Reading a Nanobody Interface on DNA Polymerase Subunit Beta

The target is a protein from Alphaproteobacteria annotated as DNA polymerase subunit beta, and the chain shown may be just one domain of it.

Target sequence: MIDERNIQQIGTLLAEAIGPSRIILFGSFARGDAREESDLDLLVVEPAVENRVREITRLQQLLRPLRIPVDLLVCSVAEMEERRTYSSGAIYWALQEGRIIHDSLG

Starting nanobody sequence: QVQLVESGGGLVQPGGSLRLSCVDSRSISNIYSRNWYRQAPGKERELVAALFSTGTTKYADSVKGRFTISRDNAKNTVYLQMRDLKPEDTAVYYCNLFLRSVDYDDPWGQGTQVTVSS

Predicted starting complex, target first:
């Protein structure tokens, strides 16, 4: 079972690899209904995202040695602000009920 | 292409009940939540109920205890059971799916009218 120590470890690794960022835990671990097979859901907000697929791959490779099943969503600050007021996808729920585990966007 | 079709709306007296259905013609595996929204004349669309893949549900305060969201996976159907209906529940009700991707539009149904009047 993924625990708080693992979550903090992941947050630190991601923050060091990205620089200015906001990392939000959402999904079942944020709601408190996670099961043994549940992935850890994270939304990573970066100032800009040039290539989303490449960025997700880079961050997943960084996390691979931890052997923790993490499901990453990556968005830009602009995309986050667009989705904040409009109900659209998992980003809406991340912003409504997520827990910020790192915030260095300012 | 995902097509969502709502049904079950209609005219009902205060205190009555209706069950809305929403059929998803395709089985999508990347769904984060299945939702019901409503929009009353002159108002913004609001979330009424959400059903997450874990089975956890969430409701607007105005409908807690009166409405129940559920699903039947064999029929690719999500339901909204509405009880103790009030005139303020009058709206067009929409179902939609929130997907786990930022790159695809979330699918919406066309809506079904619910009218609660004496």
């Amino acid at each position: 079972m993924i625990d708080e120590r693992n979550i903090q470890q992941i947050g630190t690794l991601l923050a060091e690899a990205i620089g200015p960022s906001r990392i939000i835990l959402f999904g079942s671990f944020a709601r408190g209904d996670a099961r043994e097979e549940s992935d850890l859901d994270l939304l990573v907000v970066e100032p800009a995202v040039e290539n989303r697929v490449r960025e997700i791959t880079r961050l997943q490779q960084l996390l691979r040695p931890l052997r923790i099943p993490v499901d990453l969503l990556v968005c830009s600050v602009a995309e986050m602000e667009e989705r904040r007021t409009y109900s659209s996808g998992a980003i809406y729920w991340a912003l409504q009920e997520g827990r910020i585990i790192h915030d260095s966007l300012g | 292409q995902v097509q969502l079709v709502e049904s079950g709306g209609g005219l009902v007296q205060p205190g009555g009940s209706l069950r809305l259905s929403c059929v998803d013609s395709r089985s999508i595996s990347n769904i984060y939540s299945r939702n019901w929204y409503r929009q009353a004349p002159g108002k913004e669309r609001e979330l009424v109920a959400a059903l997450f893949s874990t089975g956890t549900t969430k409701y607007a305060d105005s409908v807690k205890g009166r409405f129940t969201i559920s699903r039947d996976n064999a029929k690719n159907t999500v339901y909204l059971q509405m009880r103790d209906l009030k005139p303020e529940d009058t709206a067009v009700y929409y179902c939609n799916l929130f997907l786990r991707s930022v790159d695809y539009d979330d699918p919406w149904g066309q809506g079904t009218q619910v009218t609660v009047s004496s």

The site spans helices, strands and loops. Its helices supply Arg31, Arg52, Arg83, Ile91 and Trp93, its strands Asp41, Asp71 and Leu73, and its loops Phe26, Asp33 and the stretch from Tyr86 to Gly89. Numbering runs sequentially along each chain, without an antibody scheme.

Every structure and binding effect here comes from computation, and none from measurement. Each variant makes one change in the nanobody and is compared with the parent sequence, the best design up to that point.

What happens when valine 102, in the CDR3 loop, changes to threonine?

Prediction: Computed binding goes down. Val102 rests against the target's Arg52 and Ile91, and its backbone hydrogen-bonds to Arg83. Threonine has a similar shape but trades a methyl for a hydroxyl, which may suit this parent's nonpolar contact less well. The variant has no reliable pose to confirm that.

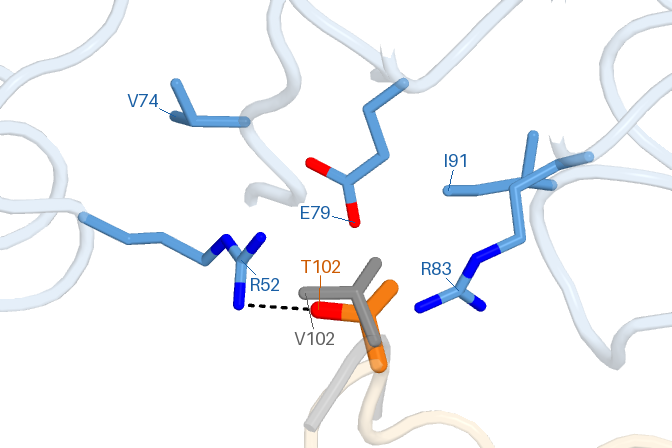
Valine 102 to threonine near Arg52, Arg83 and Ile91, with the old side chain gray, the new one orange and target residues blue. These views use one predicted model apiece and draw its polar contacts as dashes; some don't hold up in repeat predictions, and the text doesn't count them.

And what about valine 102 to phenylalanine?

Prediction: Computed binding stays about level. The ring keeps valine's contacts and adds packing against the target's Cys75, Glu79 and Arg83. There seems to be room for it, but touching more of the target brings no clear gain, so valine stays.

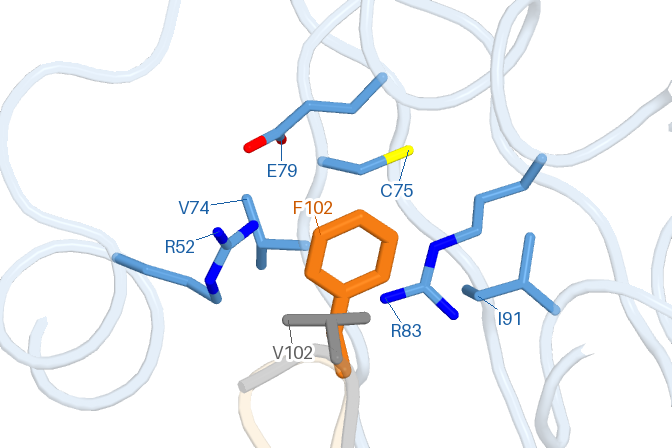
Valine 102 to phenylalanine among the target's Arg52, Cys75, Glu79, Arg83 and Ile91.

In CDR2, how does threonine 56 to lysine fare?

Prediction: The calculation disfavors it. Thr56 hydrogen-bonds to the target's Asp33. Lysine might seem a natural partner for an aspartate, but it is long and flexible, and the target's positive Arg31 lies nearby. The variant's placement is uncertain, so a preference for the short hydroxyl is an inference.

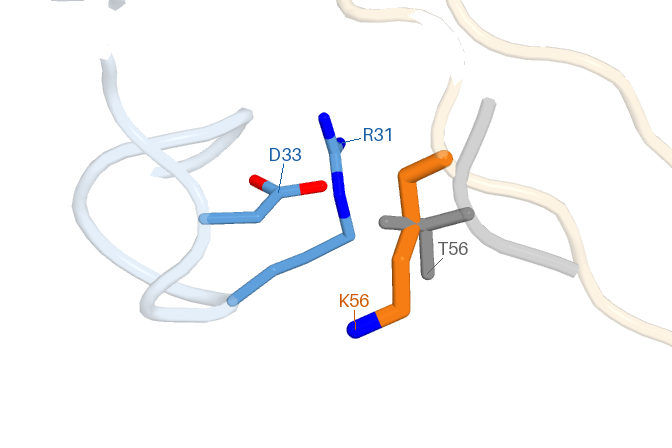
Threonine 56 to lysine beside the target's Arg31 and Asp33.

What follows from changing aspartate 103 to serine in CDR3?

Prediction: Computed binding goes up. Asp103 forms a salt bridge with the target's Arg52, whereas serine makes no lasting contact. Elsewhere, the binder's Asn96 gains a hydrogen bond to Ser88, Phe98 meets Phe26, and Tyr37 moves its hydrogen bond from the side chain of Ser87 to the backbone. The binder's Tyr32 loses Ala90, and its Ser33 loses a hydrogen bond to Trp93. Perhaps giving up the salt bridge lets the nanobody settle differently. This variant becomes the parent sequence.

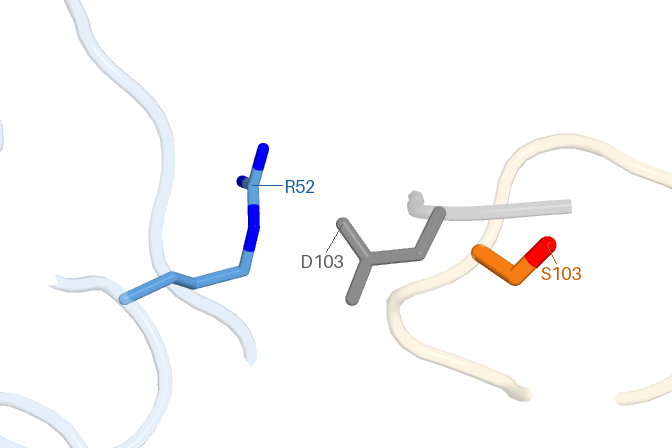
Aspartate 103 to serine beside the target's Arg52.

Next door in CDR3, what does tyrosine 104 to methionine do?

Prediction: The modelled affinity falls sharply. Tyr104 only grazes the target's Arg52, Cys75, Glu79 and Arg83, and the methionine variant cannot be placed with confidence. Such light contacts do not explain the size of the loss, though the rigid ring may help shape the loop.

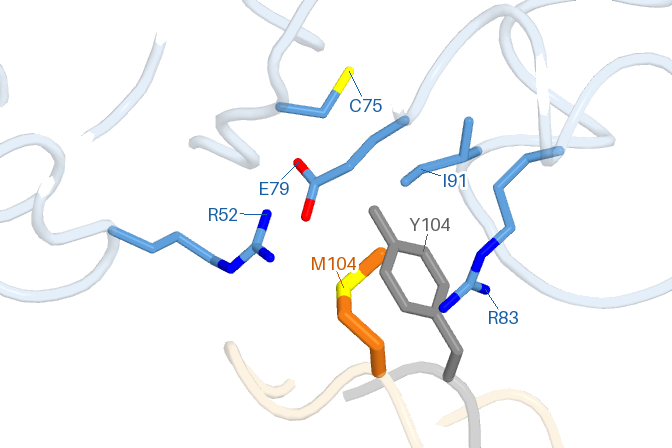
Tyrosine 104 to methionine near the target's Arg52, Cys75, Glu79 and Arg83.

How does the calculation treat phenylalanine 52 to glutamine in CDR2?

Prediction: It strongly disfavors the change. The binder's Phe52 lies against the target's Arg31 and Trp93, and an aromatic ring suits both an arginine's flat charged group and another ring. Polar, flexible glutamine probably cannot replace that surface, and no dependable pose emerges.

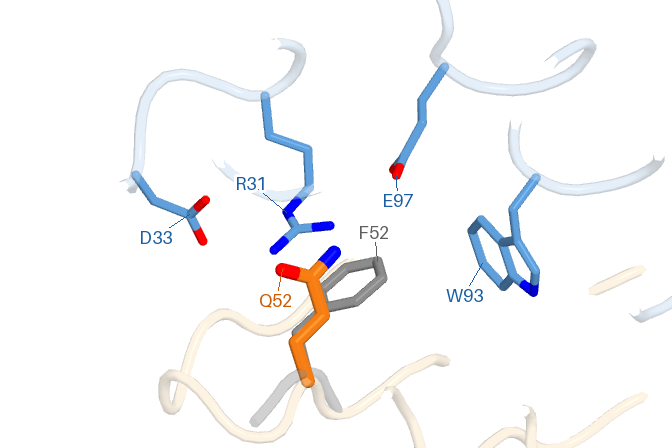
Phenylalanine 52 to glutamine, overlaid on the earlier design's pose, with the target's Arg31 and Trp93.

With Ser103 in place, what comes of valine 102 to threonine in CDR3?

Prediction: Computed binding goes down steeply. In this parent, Val102 leans on the target's Leu73. A hydroxyl facing a leucine could lose its water without finding a new partner, although the variant's geometry is too uncertain to show this.

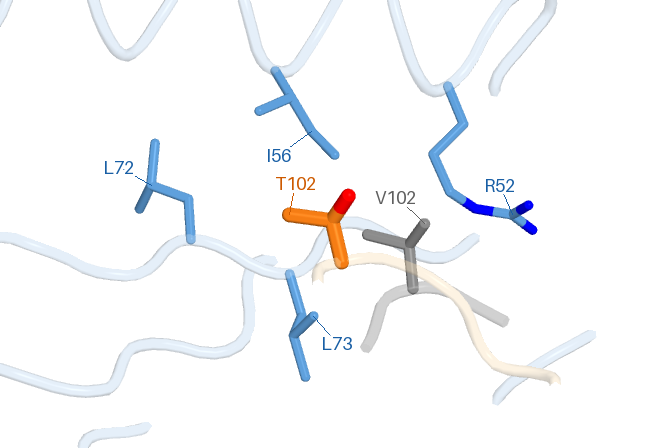
Valine 102 to threonine near the target's Arg52, Ile56, Leu72 and Leu73.

What is the effect of threonine 54 to isoleucine in CDR2?

Prediction: There is a large fall in predicted affinity. Thr54 sits against the target's Asp33 and hydrogen-bonds to it, while its backbone bonds to Arg35. Isoleucine keeps the branched shape but has no hydroxyl, which likely leaves the aspartate facing hydrocarbon. The calculation finds no convincing arrangement for it.

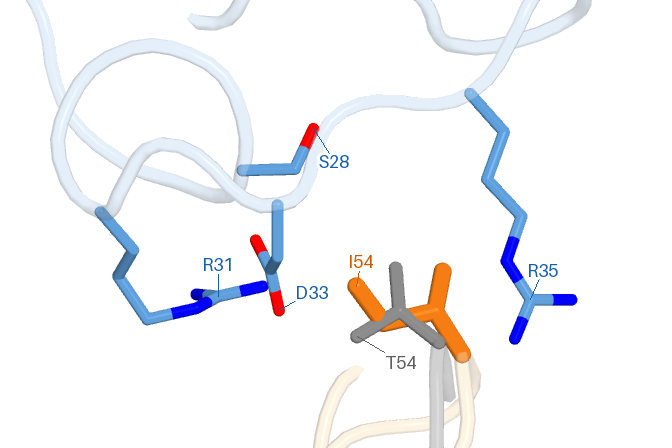
Threonine 54 to isoleucine, overlaid on the earlier design's pose, with the target's Arg31, Asp33 and Arg35.

One step back along CDR2, where does serine 53 to glycine lead?

Prediction: The modelled affinity falls. Ser53 has no persistent contact with the target, and the variant's pose is unreliable, so contacts offer no explanation. Glycine frees the backbone and might loosen the loop that presents Phe52 and Thr54.

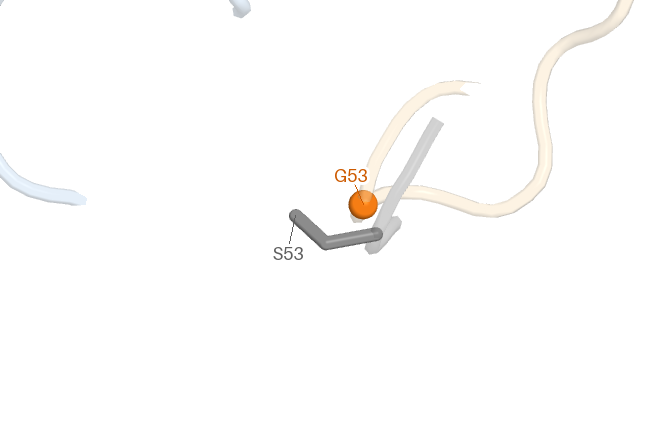
Serine 53 to glycine, with no target residue close enough to be drawn.

What does the calculation make of arginine 100 to methionine in CDR3?

Prediction: The change is heavily disfavored. Arg100 forms salt bridges with the target's Asp41 and Asp71 and also lies against Asp71. Methionine is long but uncharged, and the variant has no trustworthy pose. These acidic residues appear to need a positive partner.

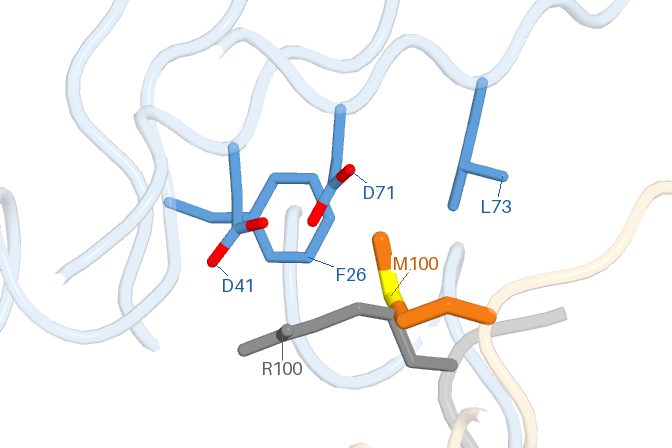
Arginine 100 to methionine near the target's Phe26, Asp41, Asp71 and Leu73.

Over in CDR1, how does tyrosine 32 to histidine turn out?

Prediction: Computed binding goes down a long way. Tyr32 rests on the target's Gly27 and hydrogen-bonds to its backbone, as well as to Arg31 and Glu97. Histidine's smaller, more polar ring may fill this space poorly. With the variant's position unresolved, lost packing and lost hydrogen bonds cannot be told apart.

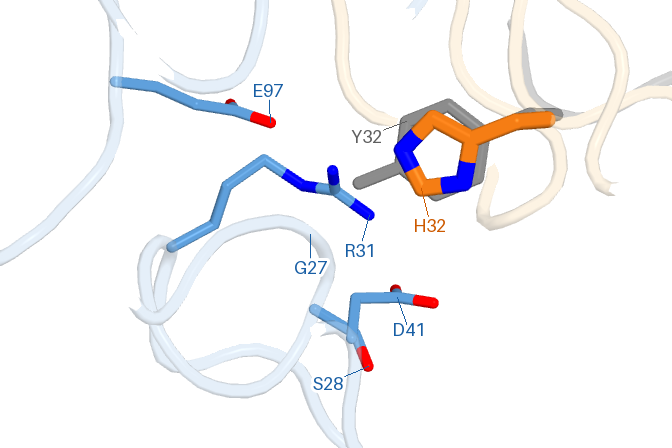
Tyrosine 32 to histidine near the target's Gly27, Arg31 and Glu97.

What if aspartate 106, in CDR3, changes to asparagine?

Prediction: The expected affinity falls greatly. Asp106 merely brushes the target's Ser88 and Gly89, which hardly accounts for the result. Asparagine keeps the size and removes the charge, so that charge may support the loop's shape, but there is no credible pose to check.

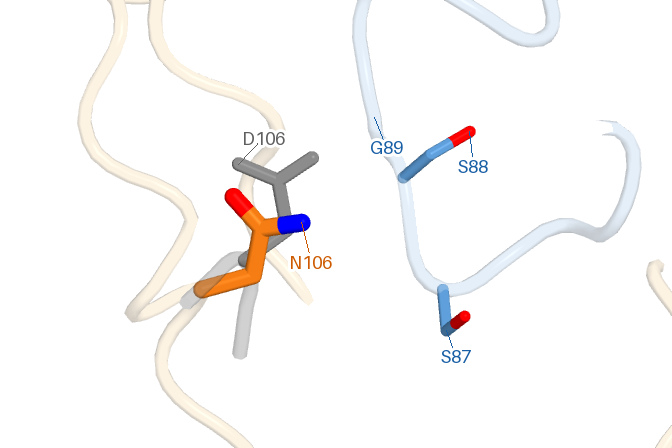
Aspartate 106 to asparagine beside the target's Ser87, Ser88 and Gly89.

Returning to CDR2, what about threonine 54 to histidine?

Prediction: This is strongly disfavored by the calculation. Thr54's bonds to the target's Asp33 and Arg35 are again at stake, and the variant cannot be positioned reliably. Histidine can donate a hydrogen bond, but from a bulkier frame. Together with isoleucine, it suggests that this spot needs both small size and a hydroxyl.

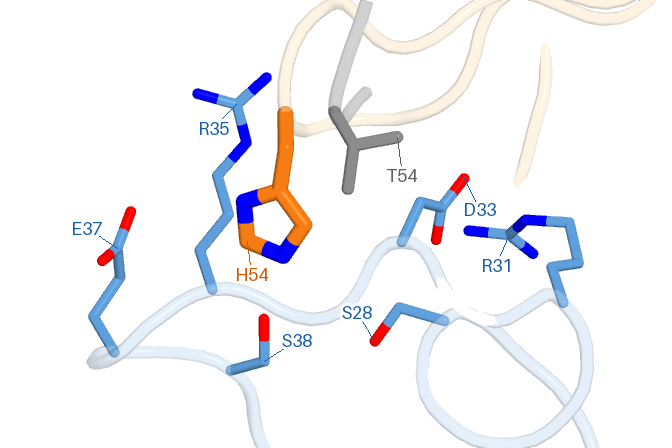
Threonine 54 to histidine near the target's Arg31, Asp33, Arg35 and Ser38.

How does phenylalanine 98 to valine, in CDR3, compare with the parent?

Prediction: The modelled affinity rises sharply. Phe98 touches the target's Phe26, Gly89, Ala90 and Trp93, and valine keeps all but Phe26. Meanwhile, the binder's Tyr37 gains a hydrogen bond to Ser88, Lys58 settles against Trp93, and the backbone of Val102 bonds to Arg83. A smaller nonpolar side chain plausibly lets the surrounding surfaces fit better. The parent sequence now carries Val98 and Ser103.

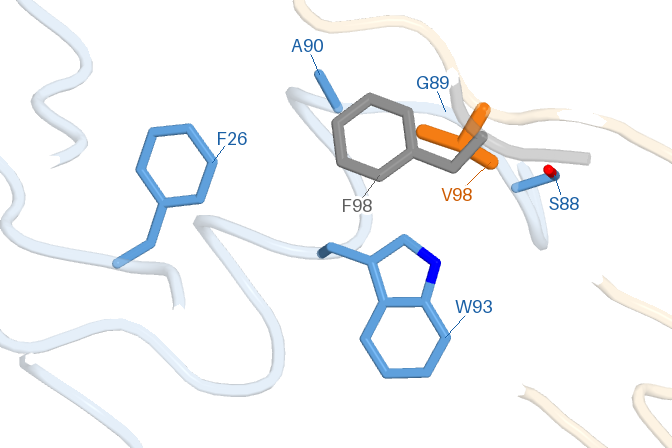
Phenylalanine 98 to valine among the target's Phe26, Gly89, Ala90 and Trp93.

On this parent, what does valine 102 to threonine in CDR3 do?

Prediction: Computed binding is essentially unchanged. Both side chains nestle against the target's Arg52, Leu73 and Ile91. Threonine loses the backbone bond to Arg83 but hydrogen-bonds to Arg52 and the backbone of Val74. Those partners may offset the cost of burying a hydroxyl, a cost that seems to depend on the parent. Valine is retained.

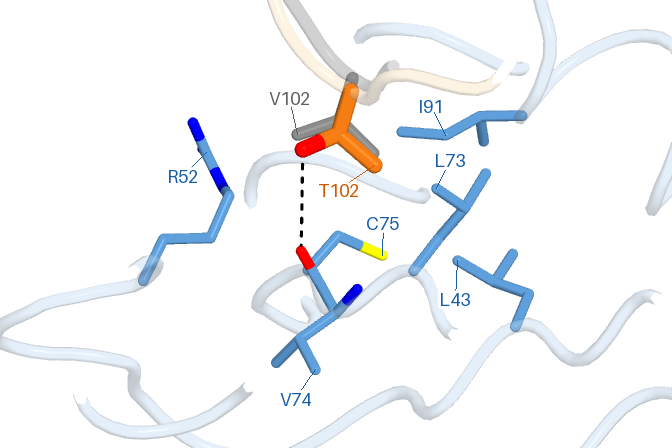
Valine 102 to threonine among the target's Arg52, Leu73, Val74 and Ile91.

What is the result of serine 103 to tryptophan in CDR3?

Prediction: Computed binding goes down. Ser103 only skims the target's Arg83, while tryptophan reaches Val53. However, the binder's Tyr37 and Asn96 lose their hydrogen bonds to Ser88, and Val102 leaves Leu73. The bulky ring seems to gain its contact by disturbing the wider fit.

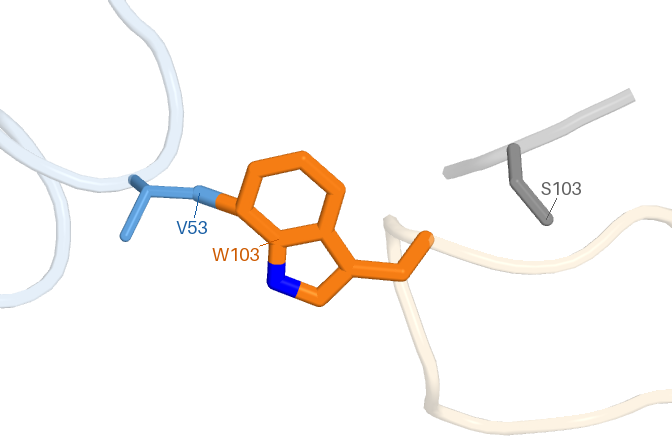
Serine 103 to tryptophan near the target's Val53, with the old binder overlaid on the new pose.

How does tyrosine 32 to phenylalanine, in CDR1, fare?

Prediction: The modelled affinity holds roughly steady. Either ring lies against the target's Phe26, Gly27 and Trp93. Without the hydroxyl, hydrogen bonds to Arg31 and the Gly27 backbone disappear, and the binder's Tyr37 and Asn96 also release Ser88. Set beside histidine, this suggests that the ring matters more than the hydroxyl, although the parents differ. Tyrosine stays.

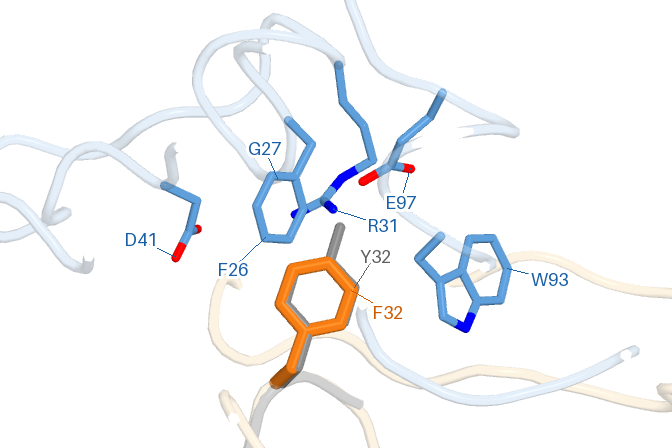
Tyrosine 32 to phenylalanine near the target's Phe26, Gly27, Arg31 and Trp93.

The best design overall carries aspartate 103 to serine and phenylalanine 98 to valine. Its predicted binding is far better than that of the starting nanobody, and confidence in its modelled interface is moderate.

Final sequence: QVQLVESGGGLVQPGGSLRLSCVDSRSISNIYSRNWYRQAPGKERELVAALFSTGTTKYADSVKGRFTISRDNAKNTVYLQMRDLKPEDTAVYYCNLVLRSVSYDDPWGQGTQVTVSS

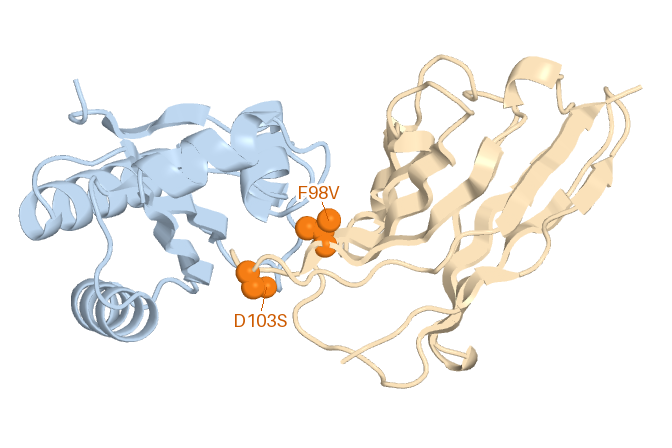
The final complex, with the target pale blue, the binder pale orange and the side chains that differ from the start as orange spheres.

So what does this target want from a binder? The predictions favor a nonpolar surround for its Trp93, with tyrosine or phenylalanine at binder position 32, phenylalanine at 52 and compact valine at 98. The binder's Leu47, Ala50 and Lys58 complete that surround, though they are untested. The target's acidic residues call for arginine at 100, facing Asp41 and Asp71, and for threonines at 54 and 56, facing Asp33.

The calculations also favor small, neutral serine at 103, and valine at 102 is the dependable choice against Leu73 and Ile91. The binder's Tyr37 and Asn96 bond to the target's Ser88 in the final model, yet can lose those bonds with little predicted cost. Ser53, Tyr104 and Asp106 are best kept, despite slight or absent contacts when tested, and Tyr104 ends up hydrogen-bonded to the target's Glu82 and resting on Arg83.

The predictions argue against bulk at 54, 98 and 103, lysine at 56, small or polar stand-ins for the rings at 32 and 52, and removing the charge at 100 or 106.